A glutamate on one of the helices of this target, a DinB family protein from the Terrabacteria group, sits at the center of the site, where a loop of the 86-residue starting minibinder wraps around it. The structures here are computed, and every change in binding is a prediction rather than a measurement.

Target: MSEQQSANGQQRLFNGLIATYRELNLKVRPQPEARLSLGRSGETVRDVIIELRDIELRFSQALKDRLTGAAMADVLAGEDASTQLEIPSPDDTTSEVLSQFGTARESTLAMLQQMPPETWDDQSLGELTIRDATDSLLANDAEHLEQIVTLLGSPSGS

Starting binder: DFYEAFEEVLRSIMKIAGFDPSPHPFFLHEDLDFLSPEELVEIVKAFIPTFARLFGLDPEKIEKAEKLYKELLDAYEEYKEEEEEQ

Backbone model:
């Protein structure tokens, strides 16, 4: 794979991770909390954003560990990221949880920027590469954004 | 002004957490002109518990970050007073 193709791929992932936060801010913050956290049954927008935050905390922790020579952890295999990191009070609003996600993603992007380009495909510490893990993170973003759009579009009369 | 205070405070909190704030201290929070000052204050508030959790900040660093957050609140109050005078 050429250096240009590799650099374009990393930039696409970086830009996609940034775009997720922008889209969440535009779609979620204007909504009243009752629309985001109240439902008859099933998953709410708040639940989806909590999942995004928890996944991001695990991913950011895995990158921090990688900077110190640890293998990349499977960021989607963790059963409960909350057992490794204390979760904020259940009284946090959806806007507050989104802000927590954004803070965690800022640290993710800062650490990804520090990774030397040659390390993104390195398998010397384990088969899961930074590139594959980041690609999975972005795909997960897209799935959660689709869920949020669906939940926000349901029974809207505006 | 308030937006300059927001950037300085956020940069300082990132530095407390061990990130080099230069040349690109922010990737997500640099272009947030679509958010209200109140939402920007909320974002800075969220950095403290999140970074304490991720990076294990000791109580002294948490206190420093909370003082910076209070500086942002002061800037926000000044911004509100200027808006009311206009």
């Amino acid at each position: 794979m050429s250096e240009q193709q590799s650099a374009n791929g990393q930039q696409r992932l970086f830009n996609g991770l940034i775009a997720t936060y922008r889209e969440l801010n535009l779609k979620v913050r204007p909504q009243p909390e009752a629309r985001l956290s109240l439902g008859r049954s099933g998953e709410t927008v708040r639940d989806v954003i909590i999942e995004l935050r928890d996944i991001e905390l695990r991913f950011s922790q895995a990158l921090k560990d990688r900077l110190t020579g640890a293998a990349m952890a499977d960021v989607l295999a963790g059963e409960d990221a909350s057992t490794q990191l204390e979760i904020p009070s259940p009284d946090d609003t959806t806007s507050e949880v989104l802000s927590q996600f954004g803070t965690a993603r800022e640290s993710t992007l800062a650490m990804l920027q520090q990774m030397p380009p040659e390390t993104w495909d390195d398998q010397s510490l384990g088969e899961l590469t930074i590139r594959d893990a980041t690609d999975s993170l972005l795909a997960n973003d897209a799935e959660h954004l689709e869920q949020i759009v669906t939940l926000l579009g349901s029974p809207s009369g505006s | 002004d308030f937006y300059e205070a927001f950037e300085e405070v956020l940069r300082s909190i990132m530095k407390i957490a061990g990130f080099d704030p230069s040349p690109h201290p922010f990737f997500l929070h640099e272009d947030l002109d679509f958010l209200s000052p109140e939402e920007l204050v909320e974002i800075v508030k969220a950095f403290i518990p999140t970074f304490a959790r991720l990076f294990g900040l000791d109580p002294e660093k948490i206190e420093k970050a909370e003082k910076l957050y209070k500086e942002l609140l002061d800037a926000y109050e000044e911004y509100k007073e200027e808006e009311e005078e206009q």

The first variant is L35P, at a binder loop leucine that only grazes target N25 and R29. Predicted affinity stands far below that of the starting design, and no reliable pose emerges. So light a contact hardly explains this; proline may distort the backbone leading into helix 2.

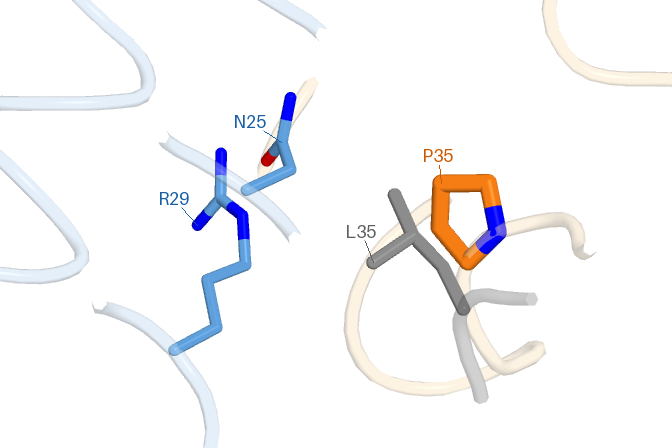
L35P laid onto the earlier pose near target N25 and R29, with the old side chain gray, the new one orange and target residues blue. These views use one predicted model apiece and draw its polar contacts as dashes; some don't hold up in repeat predictions, and the text doesn't count them.

Next come F27H and L28I. Binder F27 lies against target F14, L109, A110 and Q113, binder L28 against I18, Y21 and R105, and both hydrogen-bond to target E106 through the backbone. With these mutations, the target is predicted to find the binder an essentially unchanged partner, so neither is kept. H27 merely brushes E106, but I28 preserves most of leucine's contacts, and binder D31 gains a backbone hydrogen bond to target R22, which may compensate.

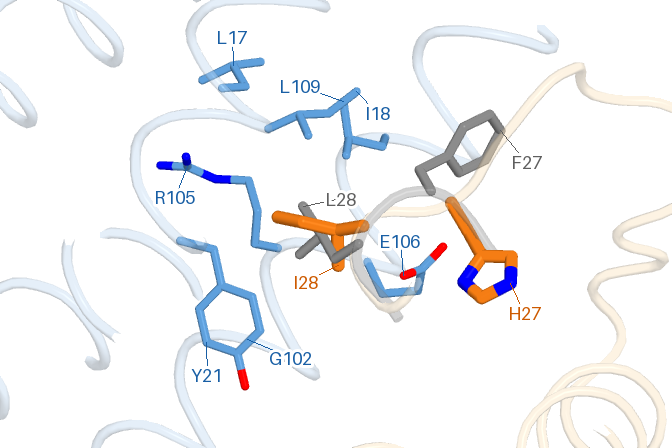
F27H and L28I near target I18, Y21, E106 and L109.

F27R and L28Q replace the same two residues on that largely hydrophobic patch. In this event, computed affinity drops sharply. No dependable pose is found. Flexible polar side chains probably suit the patch poorly, though either mutation could be responsible.

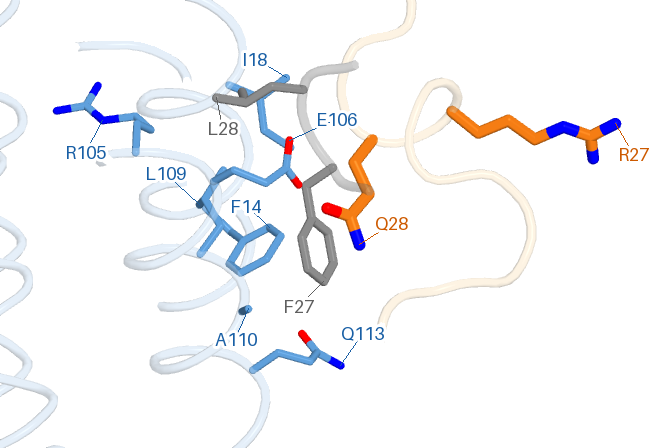
F27R and L28Q laid onto the earlier pose near target F14, I18, E106 and L109.

F19Q changes a binder loop residue resting on target S107 and A110, while L54N changes a helix 2 residue against target L57 and S60. In the model, this variant seems to bind far less strongly than the running best. It has no convincing pose. Losing hydrophobic cover over L57 is a plausible cause, but the mutations are not separated.

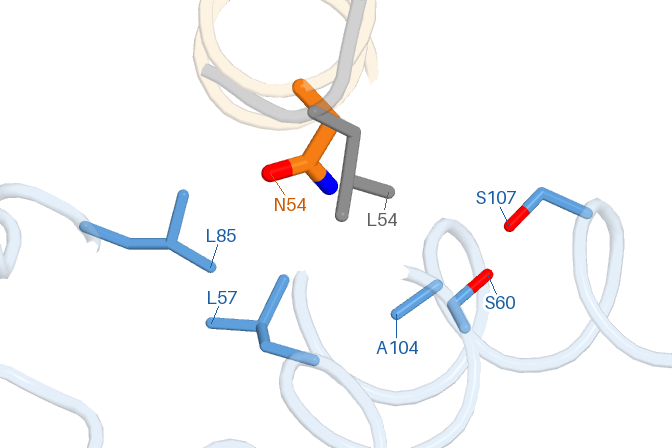
L54N laid onto the earlier pose near target L57 and S60.

F19N revisits the phenylalanine on target S107 and A110, together with F47A, where the binder's helix 2 meets target T103 and E106. The pair is predicted to be beneficial for binding and becomes the running best. N19 hydrogen-bonds to S107, including its backbone, while A47 still touches T103. The loop also shifts, giving binder F26 a backbone hydrogen bond to E106. A polar partner for serine and less bulk beside E106 could each help.

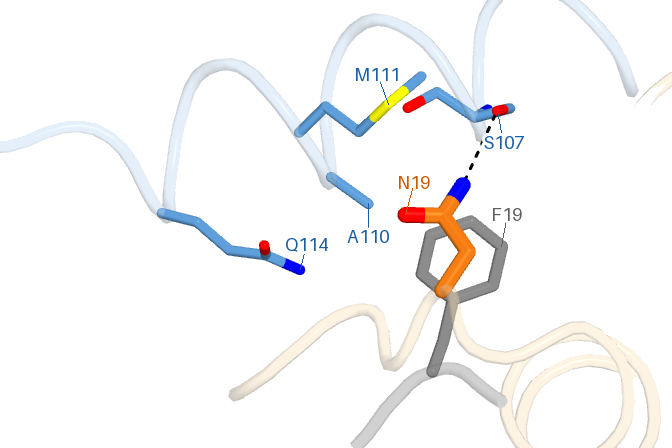
F19N near target S107 and A110.

P25Q alters a binder loop proline that just brushes target E106. Binding is expected to stay level with the running best, so proline remains. Q25 finds no lasting contact, and its neighbors trade some contacts for others, suggesting that this side chain matters little.

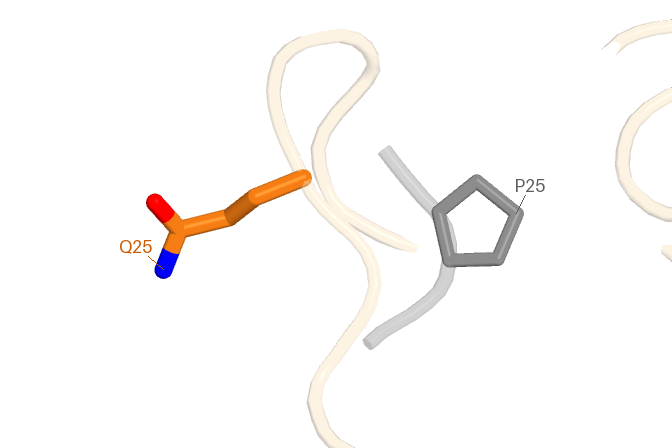
P25Q, with the old binder laid onto the new pose and no target residue close enough to draw.

L35E and F51M follow. Binder L35 now leans on target N25 and R29, and binder F51 on target T103. Predicted affinity stands far below that of the running best. With no trustworthy pose, the cause is uncertain, but a nearby arginine is evidently no guarantee that adding an acid will help.

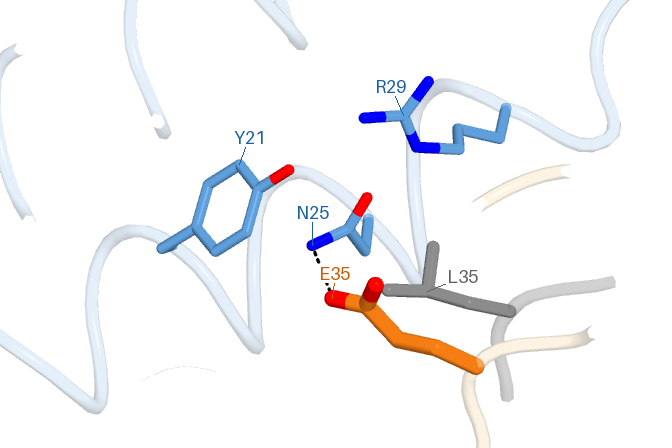
L35E near target Y21, N25 and R29.

P49K changes a proline in the binder's helix 2 that has no steady contact with the target. The target is predicted to find this variant a tighter partner, and K49 is carried forward. Lysine reaches a target loop, lying against I87, hydrogen-bonding to the P88 backbone and forming a salt bridge with D92. Removing a proline may also steady the helix.

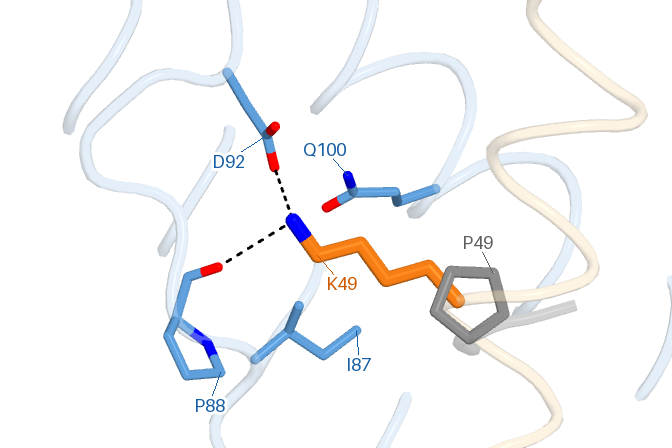
P49K near target I87, P88 and D92.

P23Q, at a binder loop position without steady contacts, comes with E42D. Binder E42 forms a salt bridge with target R29 and hydrogen-bonds to target S95 and S99. With both mutations, computed affinity decreases steeply. Q23 makes no lasting contact, while D42 loses those bonds yet stays near the like charge of target E96. Aspartate is probably too short to reach glutamate's partners.

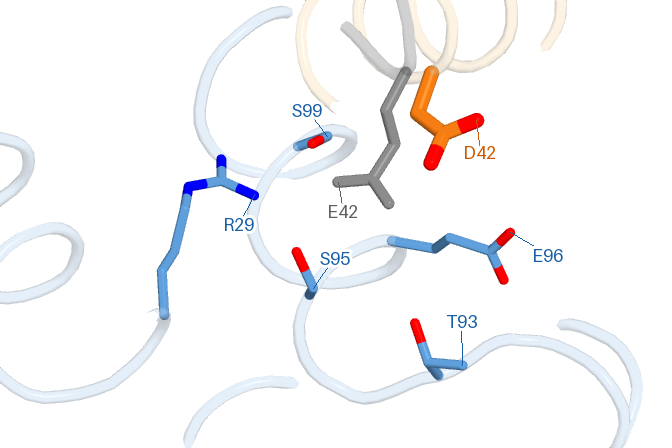
E42D near target R29, S95, E96 and S99.

M14Y changes a helix 1 residue touching target E106, and H29M a binder loop histidine that hydrogen-bonds to target Y21 and E106. This variant seems, by prediction, to bind less strongly than the running best. Y14 still rests on E106, but M29 has no steady contact. The likelier culprit is H29M, since methionine cannot replace histidine's side-chain hydrogen bonds.

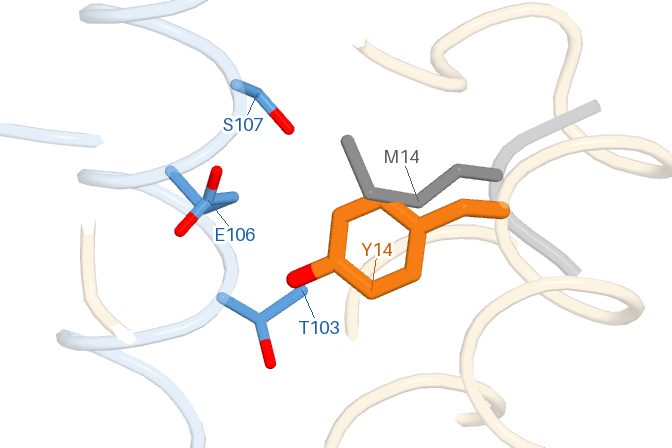
M14Y near target T103, E106 and S107.

T50V and L54I both lie on the binder's helix 2. T50 hydrogen-bonds to target T103 and touches A104, while L54 contacts target L57, S60 and Q61. Together they are predicted to be beneficial, making a new running best. V50 gives up the hydrogen bond but nestles against target L57, Q100 and A104. I54 adds A104 and keeps the backbone hydrogen bond to target K64. Better hydrophobic packing is the likely reason, though neither mutation can take sole credit.

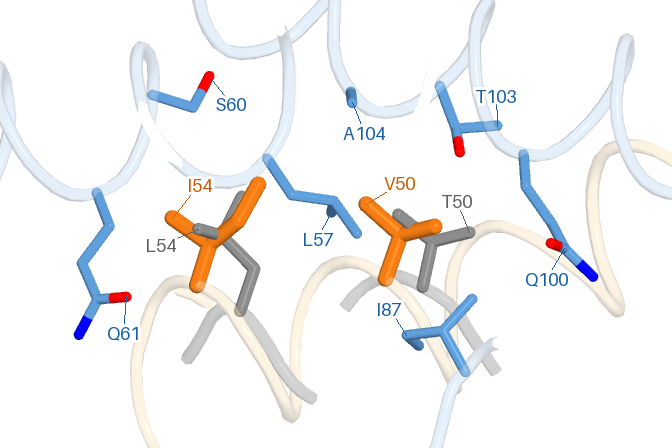
T50V and L54I near target L57, S60, Q100 and A104.

L35P and E42D are now combined, at binder residues that both touch target R29, with E42 also bonding to target S95 and S99. Binding is expected to fall far below the running best. P35 loses contact, and D42 again retains only its unfavorable proximity to target E96. This fits the earlier results, although L35P alone was already very costly.

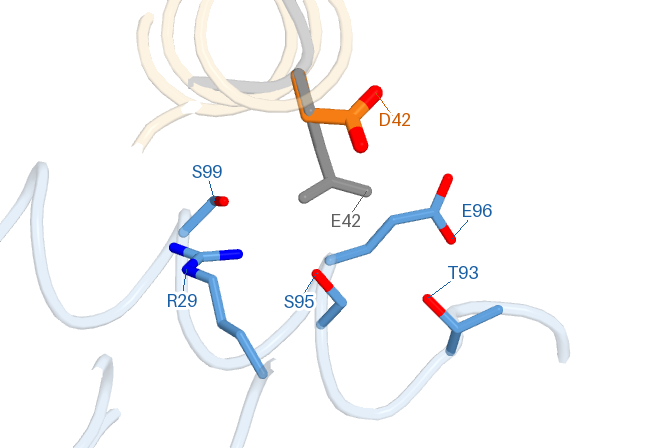
E42D beside target R29, S95, E96 and S99.

F27E replaces the binder ring covering target F14, I18, L109, A110 and Q113. Predicted affinity stands far below that of the running best. E27 only skims target E106, and binder H29 loses its hydrogen bond to target Y21. Histidine also shed the ring's packing without a net penalty, albeit alongside L28I, so the extra problem is probably a negative charge beside E106 and a hydrophobic surface.

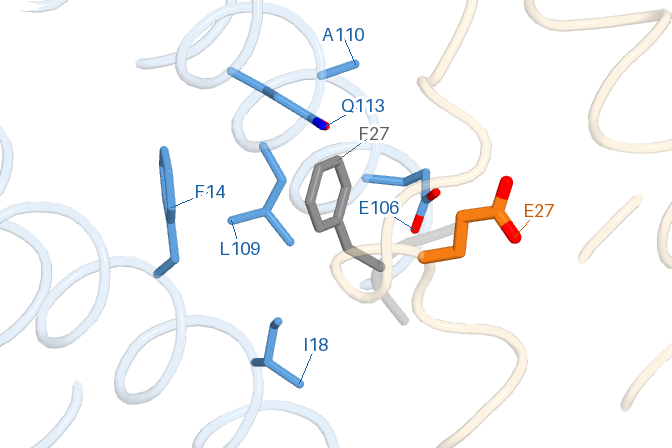
F27E near target F14, I18, E106 and L109.

P23Q and D33P change two binder loop residues that have no steady target contacts. The target is predicted to find this variant a looser partner. Q23 grazes target Q113 and P33 makes no lasting contact, while binder N19 and D20 lose hydrogen bonds to target S107 and Q114. Moving prolines around may reshape the loop.

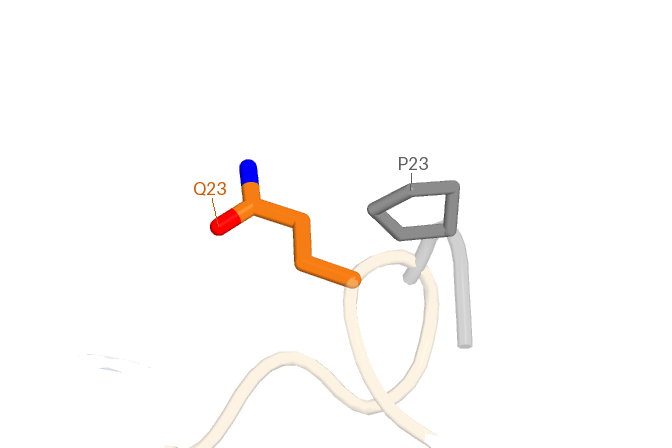
P23Q, with no target residue near enough to be drawn.

P23Q is also paired with E39D, at a binder helix 2 residue resting on target R29. Here computed affinity stays about where it was, so neither is kept. D39 forms a salt bridge with R29, perhaps offset by binder D20 and H24 losing contacts with target Q114 and Q113. Q23 again has no steady contact. Its apparent tolerance here points toward E42D and D33P as the causes of the earlier losses.

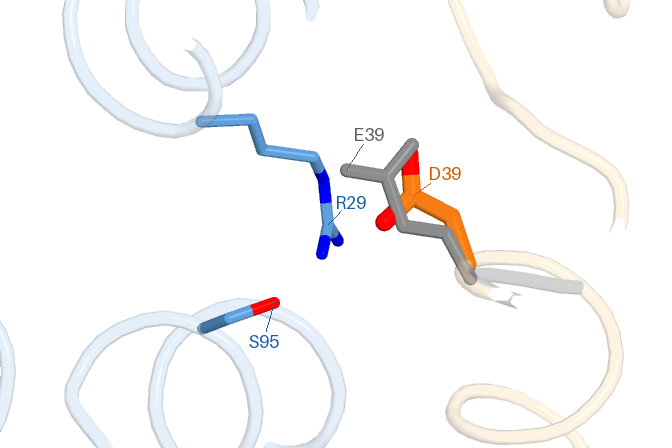
E39D near target R29 and S95.

The best design overall carries F19N, F47A, P49K, T50V and L54I. It is predicted to bind far better than the start, with a confidently modelled interface.

Final binder: DFYEAFEEVLRSIMKIAGNDPSPHPFFLHEDLDFLSPEELVEIVKAAIKVFARIFGLDPEKIEKAEKLYKELLDAYEEYKEEEEEQ

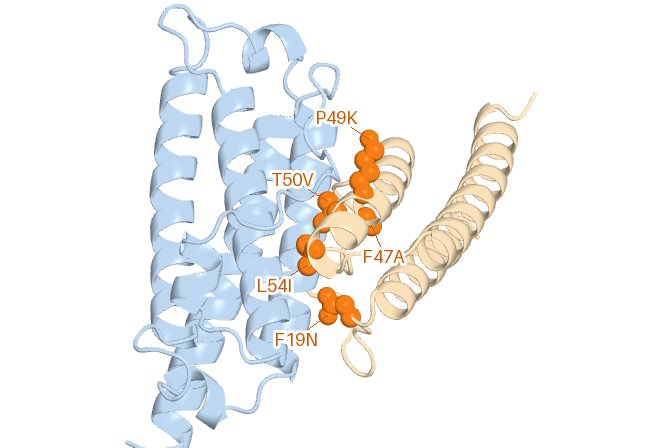
The final complex, with the target pale blue, the binder pale orange and the mutated side chains as orange spheres.

The predictions favor a binder loop that offers backbone hydrogen bonds to target E106. Within it, they favor an uncharged ring at 27 and an aliphatic residue at 28 for the patch around target I18 and L109, with histidine at 29 bonding to target Y21 and E106. Asparagine at binder 19, facing target S107, does well together with alanine at 47.

On helix 2, they favor glutamate at 42, long enough to reach target R29, S95 and S99, and branched hydrophobic residues at 50 and 54 against target L57 and A104. Lysine is preferred to proline at 49, although its loop contacts do not persist in the final model. They disfavor charge at binder 27, proline at 35 and, less directly, aspartate at 42, proline at 33 and polar replacements at 28 or 54.